How does a small helical protein grip a sheet of strands lined largely with greasy and aromatic side chains? Such a surface offers few charges to steer a partner, so a binder must cover its hydrophobic groups without crowding them. Here the target is a porin family protein from Bacteroides, and the binder is a two-helix minibinder of 63 residues.

Target sequence: MKKIILFFALAVTSLTSYAQKFEIAGTANFWRNTDKNTTSFEVAPELTYELTEKWGIGASVSYGQERENDGIVSTDKVFTFAPYARYTYFDKEIISLFIDGGVGLSKVKSEIGNESETRTGFEAGLKPGVAIKVAERFKFISKIGFLGYKKNYPQAGKAFGFNLSGENIAVGFAYMF

Starting binder: SDDDDVSPEEAQLIKNAAEILLPLVIEARKEILEKGEGNQKKIGVALADVIITSAKDVIDILN

Predicted starting complex, target first:
């Protein structure tokens, strides 16, 4: 714990010397499973500050919904605040490959019939991604998959693992300031 | 309550990350106001404000 805090403090010091390298982005995800009669989406705006050419730090605030009709209609609504660090391990010309590692705190509202419950969810994990520069200040970005731990998210109480299914594929764009 | 399933270790991680990020997002907001133009400026400020508010709320809730 103390070493993680020290690492973030050193990064902040470096950032104050490395001005004007930050971006805003937004990604979205949509998935429909007709066999299970589920529909989900998520929109995730984010801000990332570049600390070095390889390391960035940022946060997203996201909103998502998952609706299932398995004889009874249920809807989960998820609002998440998710700080992360981004490591770029390949960066040539227009293509960058990165991994976001972070944690998230969520408010999850589950609605079934006339009943609803609210709970707090937690996530910690890695999200691999790709960025493709499409204009001077614009990148296409995609985050593909999740490796980590989720607690009190839709469909499960606690889960740990690796998930590359379509509901873990988000696409969007970033603007570089 | 809604927070009874969050462990002390999980709460501390989120709080620490929010505390580190808050000054960075405040600086980013300042830079966006000074150097941004058009719709990207408006969107960037709004996003920075949402992130700042969320970080402060998380820190307050988890204290």
């Amino acid at each position: 714990m103390k070493k993680i805090i020290l690492f973030f403090a050193l990064a902040v010091t470096s950032l104050t010397s490395y001005a004007q390298k930050f971006e805003i982005a937004g990604t979205a995800n949509f998935w429909r499973n007709t066999d299970k009669n589920t529909t989900s989406f998520e929109v995730a705006p984010e801000l990332t500050y570049e600390l070095t050419e390889k390391w960035g730090i940022g946060a997203s605030v996201s909103y998502g919904q998952e609706r299932e009709n398995d004889g009874i209609v249920s809807t989960d609504k998820v609002f998440t605040f998710a700080p992360y660090a981004r490591y770029t391990y390949f960066d040539k010309e227009i293509i960058s490959l990165f991994i976001d590692g972070g944690v998230g705190l969520s408010k999850v509202k589950s609605e079934i019939g006339n009943e609803s419950e609210t709970r707090t969810g937690f996530e910690a994990g890695l999200k691999p991604g790709v960025a493709i520069k499409v204009a001077e200040r614009f990148k296409f970005i995609s985050k593909i998959g999740f490796l980590g731990y989720k607690k009190n998210y839709p469909q499960a109480g606690k889960a740990f693992g690796f998930n590359l299914s379509g509901e873990n594929i988000a696409v969007g764009f970033a603007y570089m300031f | 309550s809604d927070d009874d399933d969050v462990s002390p270790e999980e709460a501390q991680l989120i709080k620490n990350a929010a505390e580190i990020l808050l000054p960075l997002v405040i600086e980013a907001r300042k830079e966006i106001l000074e150097k941004g133009e058009g719709n990207q400026k408006k969107i960037g400020v709004a996003l920075a404000d949402v992130i700042i508010t969320s970080a402060k709320d998380v820190i307050d809730i988890l204290n």

All structures and binding changes here are computed, not measured. Each step mutates the baseline, the best binder so far.

## Step 1: L21R, L24V

Problem: In helix 1, binder L21 rests on target G58 and A59, and L24 on target Y49 and I57. Is binding worse or better with L21R and L24V?

Solution: Much worse, by prediction, and no reliable pose emerges. Burying arginine's charge may be costly, though valine's shorter reach could also matter.

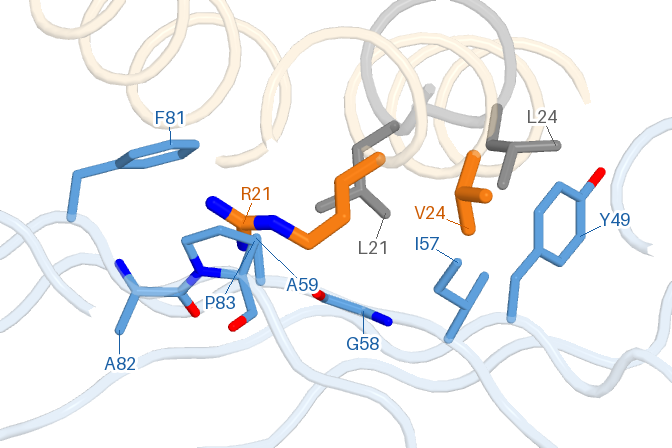
L21R and L24V overlaid on the earlier pose near target Y49 and G58, with old side chains gray, new ones orange and target residues blue. Each close-up shows one of several predicted models, with close polar atoms joined by dashes; a bond that most other predictions lack is treated as absent in the text.

## Step 2: E10A, K35Q, A48G

Problem: Binder E10 lies against target F122 and forms a salt bridge with target K151. Binder K35 has no steady partner, and A48 grazes target L47. What is expected of E10A, K35Q and A48G?

Solution: Binding is likely much impaired, with no dependable pose. Alanine cannot form the salt bridge, and glycine may loosen helix 2.

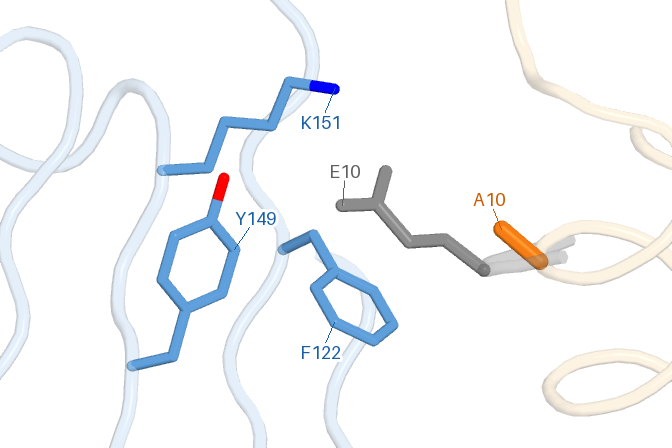
E10A overlaid on the earlier pose near target F122 and K151.

## Step 3: Q12I, L47A, L62F

Problem: Binder Q12 makes no steady contact, binder L47 covers target I24 and P45 through L47, and binder L62 brushes target L105. Do Q12I, L47A and L62F damage the interface?

Solution: No, predicted binding improves, and this becomes the baseline. Binder I12 stays free, A47 keeps only target I24, and F62 settles on target L105. Binder L24 gains a backbone hydrogen bond to target Y49. Less bulk at position 47 may let the helices reseat, but no mutation is tested alone.

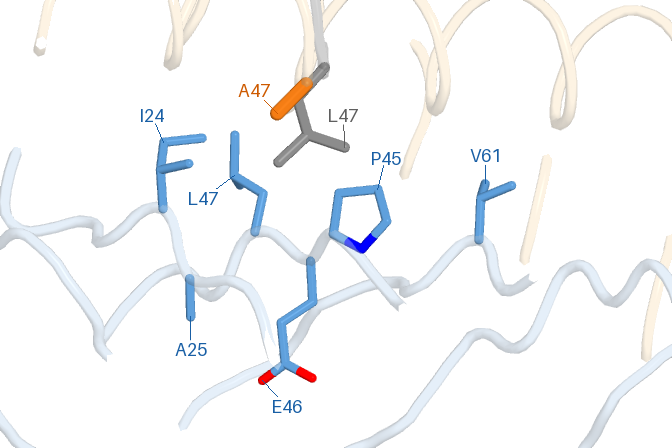
Binder L47A beside target I24, P45 and L47.

## Step 4: I14W, E31T, G44F

Problem: Binder I14 nestles against target V103 through L105 and F122, E31 meets target F22, and G44 skims target I24. Are I14W, E31T and G44F enhancing, neutral or detrimental?

Solution: Strongly detrimental to predicted affinity, leaving the pose uncertain. The large rings may not fit.

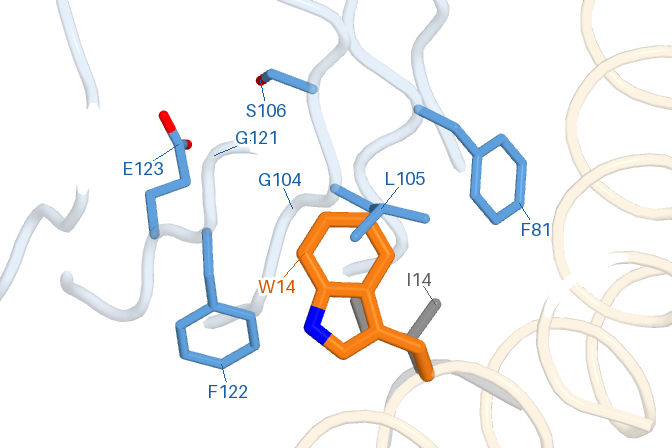
I14W overlaid on the earlier pose near target L105 and F122.

## Step 5: E10D

Problem: Binder E10 still touches target F122 and pairs with target K151. Would E10D give a better binder?

Solution: No, a far worse one is predicted, without a trustworthy pose. Aspartate keeps the charge but is one carbon shorter, so reach probably matters.

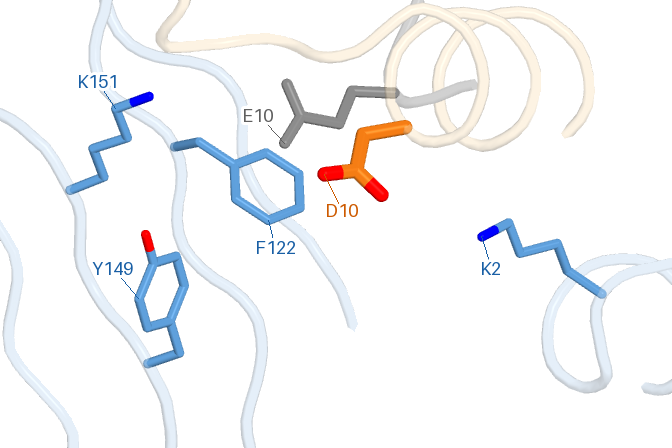
E10D with target F122, Y149 and K151.

## Step 6: V6W, L21Y

Problem: Binder V6, in a loop, touches target T120, while L21 now meets target I57, G58 and P83. Is binding worse or better with V6W and L21Y?

Solution: Far worse in the model, which cannot place the binder reliably. Either aromatic ring could crowd the strands.

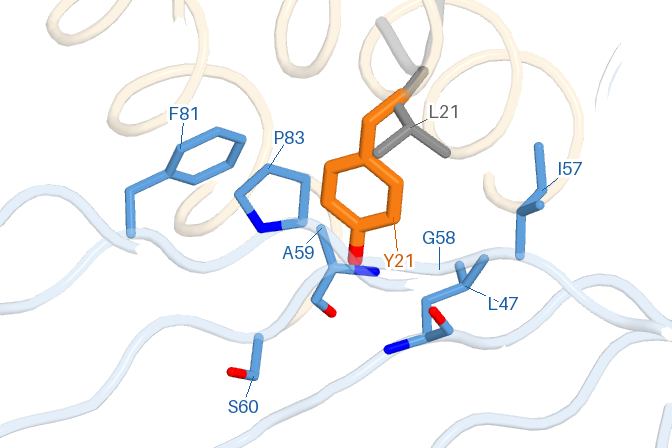
L21Y overlaid on the earlier pose near target I57, G58 and P83.

## Step 7: I32Y, A55V

Problem: Binder I32 sits among target F22, I24 and F177, and A55 faces target F81. What is expected of I32Y and A55V?

Solution: A large predicted loss, with no settled pose. Both add bulk where the fit may already be snug.

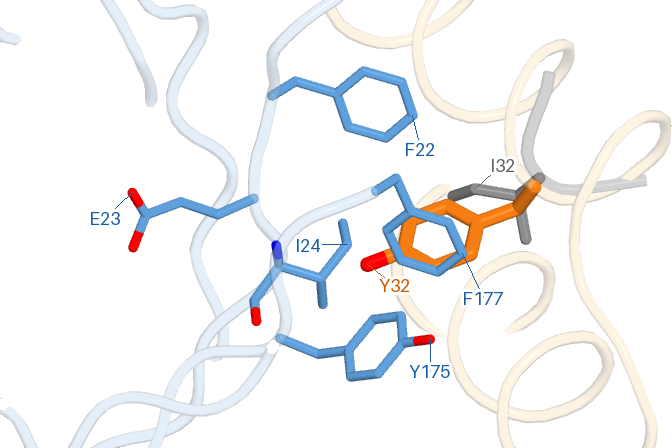
I32Y overlaid on the earlier pose near target F22, I24 and F177.

## Step 8: L21M

Problem: Binder L21 lies over target I57, G58 and P83. Does L21M damage the interface?

Solution: No, it is predicted to help, and it joins the baseline. M21 trades target P83 for A59, and binder I20 gains target F8. A flexible, unbranched side chain probably suits the shallow surface around the glycine.

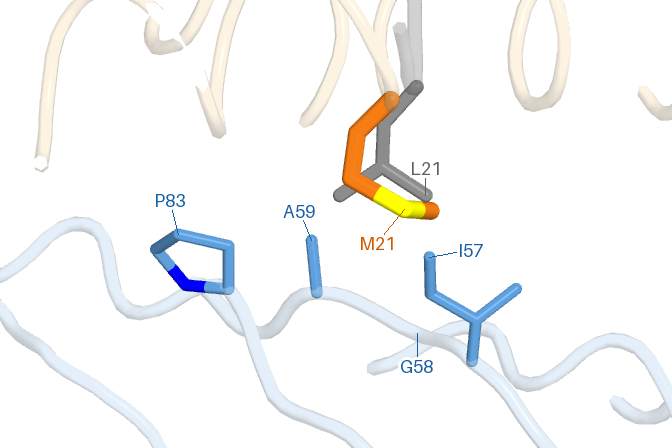
L21M against target I57, G58 and A59.

## Step 9: D2E, A17V, Q40N

Problem: Binder D2, A17 and Q40 touch target R119, P83 and Y175, respectively. Are D2E, A17V and Q40N enhancing, neutral or detrimental?

Solution: Highly detrimental, as modelled. E2 only grazes target T118, V17 adds target I5 and F8, and N40 keeps target Y175. Binder M21 loses target A59, so valine may be nudging helix 1 outward.

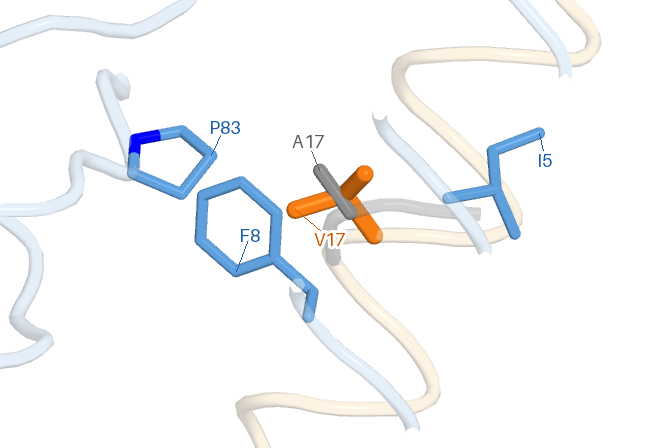
A17V beside target I5, F8 and P83.

## Step 10: V6N, A28W

Problem: Binder V6 leans on target T120, and A28 tucks against target F22, L47 and Y49. Would V6N and A28W give a better binder?

Solution: No, a much weaker one is expected. N6 makes only glancing contacts, W28 loses target F22, and binder L24 loses its hold on target Y49. Tryptophan may wedge the surfaces apart.

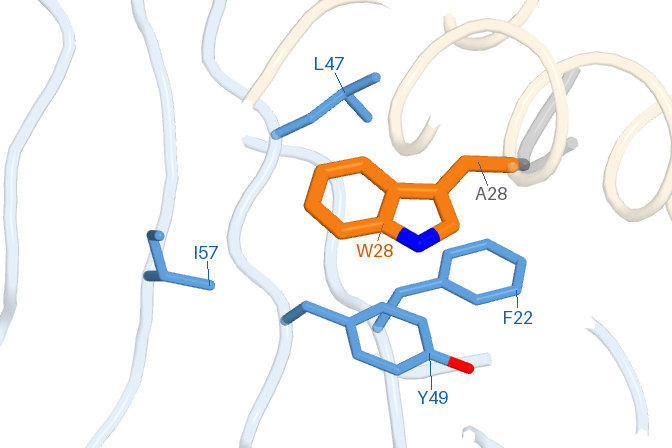
A28W beside target F22, L47 and Y49.

## Step 11: L24I, F62W

Problem: Binder L24 touches target L15 and Y49, hydrogen bonding to the latter, and F62 covers target L105. Is binding worse or better with L24I and F62W?

Solution: Predicted binding is far worse. Binder I24 meets target Y49 and I57, and W62 retains target L105. Binder positions 24 and 28 both lose their backbone hydrogen bonds to target Y49, a plausible cause.

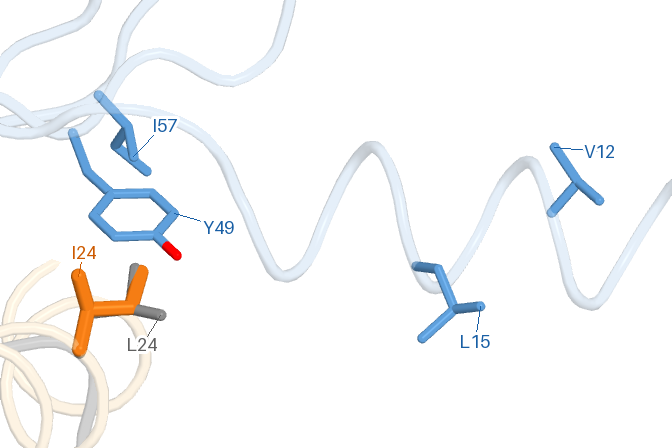
L24I near target L15, Y49 and I57.

## Step 12: D2V, I14M

Problem: Binder D2 touches target R119, and I14 now contacts target F81, P83 and V103 through L105. What is expected of D2V and I14M?

Solution: Improved predicted binding, so both enter the baseline. M14 keeps those partners and adds target F122. V2 only brushes target T120, but binder D5 gains a hydrogen bond to that residue's backbone. Either methionine's reach or the rearranged loop could be responsible.

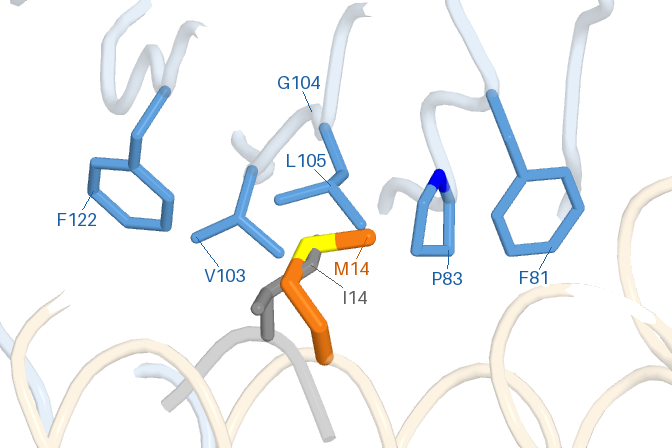
I14M among target F81, L105 and F122.

## Step 13: M14L, G44V, I51H

Problem: Binder M14 bridges target F81 and F122, G44 skims target I24, and I51 rests on target E46, L47 and V61. Do M14L, G44V and I51H damage the interface?

Solution: Yes, modelled binding suffers badly. L14 loses target F81 and P83, while V44 presses on target I24. H51 hydrogen bonds to the backbone of target P45 and A59, which may not repay the burial of a polar ring.

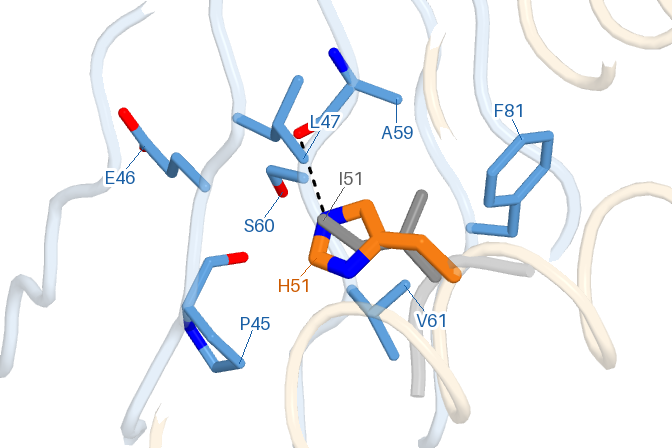
I51H near target P45, A59 and V61.

## Step 14: S7A

Problem: Binder S7, in the loop, lightly contacts target K151. Is S7A enhancing, neutral or detrimental?

Solution: About neutral, by prediction, so the baseline keeps serine. Alanine makes the same faint contact, suggesting the hydroxyl contributes little.

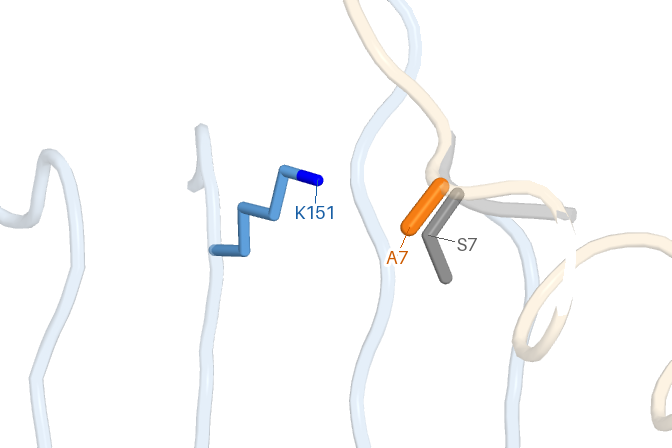
S7A beside target K151.

## Step 15: L24F, V25F

Problem: Binder L24 holds target Y49, and V25 meets target L47. Would L24F and V25F give a better binder?

Solution: No, the prediction is far worse and the pose unresolved. Adjacent rings may keep helix 1 from seating.

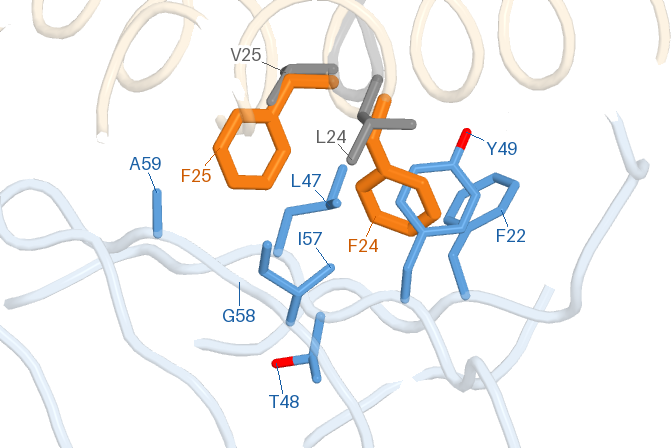
L24F and V25F overlaid on the earlier pose near target L47 and Y49.

## Step 16: E9W, I32F, I51F

Problem: Binder E9 has no steady partner, I32 touches target F22, I24 and F177, and I51 touches target E46, L47 and V61. Is binding worse or better with E9W, I32F and I51F?

Solution: Much worse, as computed. W9 stays free, F32 loses target F22, and F51 spreads onto target P45, A59 and S60. Binder A18, A28 and Q40 all lose contacts, suggesting that the extra bulk displaces the helices.

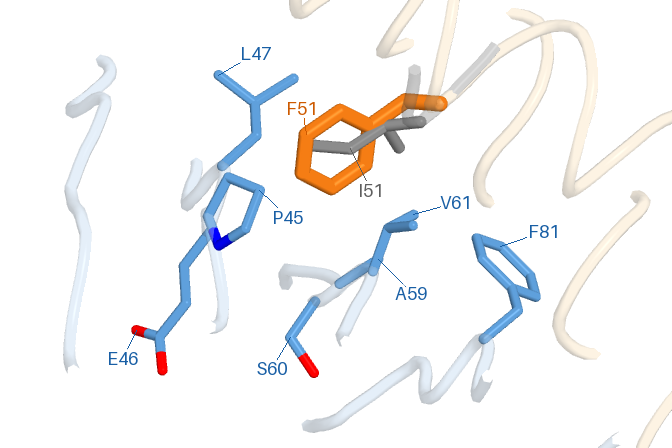
I51F over target P45, A59 and V61.

## Step 17: M21N, L24M, A55F

Problem: Binder M21 covers target I57 through A59, L24 holds target Y49, and A55 faces target F81. What is expected of M21N, L24M and A55F?

Solution: Predicted binding falls sharply, with no reliable pose. Asparagine's polarity or phenylalanine's size may be responsible.

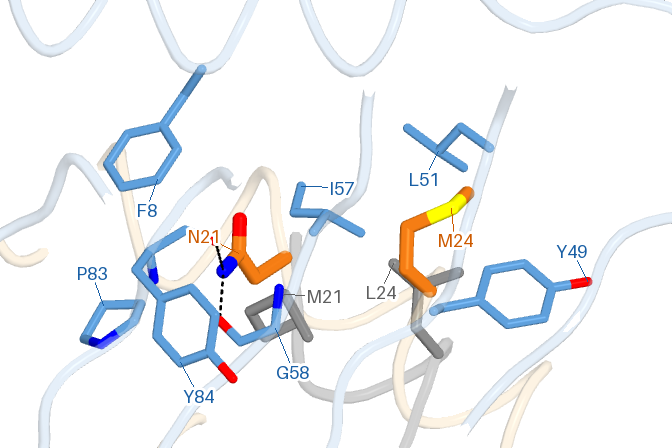
M21N and L24M with target Y49, I57 and G58.

## What the target favors

The best design carries D2V, Q12I, I14M, L21M, L47A and L62F, and is predicted to bind far better than the start.

Final binder: SVDDDVSPEEAILMKNAAEIMLPLVIEARKEILEKGEGNQKKIGVAAADVIITSAKDVIDIFN

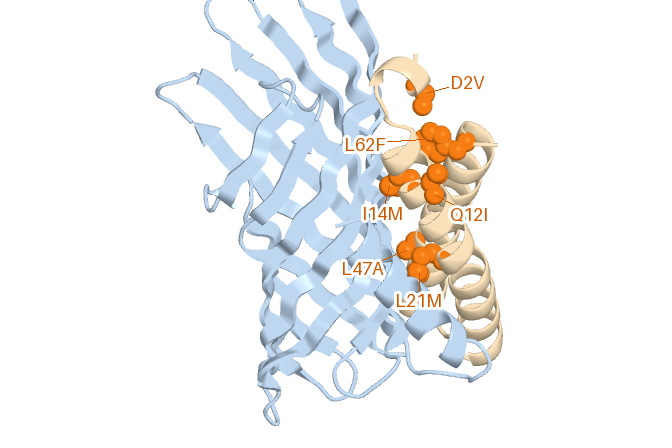
The final complex, with the target pale blue, the binder pale orange and mutated side chains as orange spheres.

The predictions favor flexible hydrophobic side chains lying close against the strands, with a few polar anchors. The clearest evidence supports methionine at binder position 21, over target I57 through A59, and glutamate at 10, long enough to reach target K151.

Combined mutations suggest, less firmly, methionine at binder position 14, phenylalanine at 62, isoleucine at 32 and 51, and small residues at 17, 28, 44, 47 and 55. They also favor keeping binder L24 and the backbone hydrogen bonds to target Y49.

The predictions argue against shortening binder E10, placing polar groups at 21 or 51, and adding aromatic rings in the middle of the interface, where a local gain in contact can come with losses elsewhere.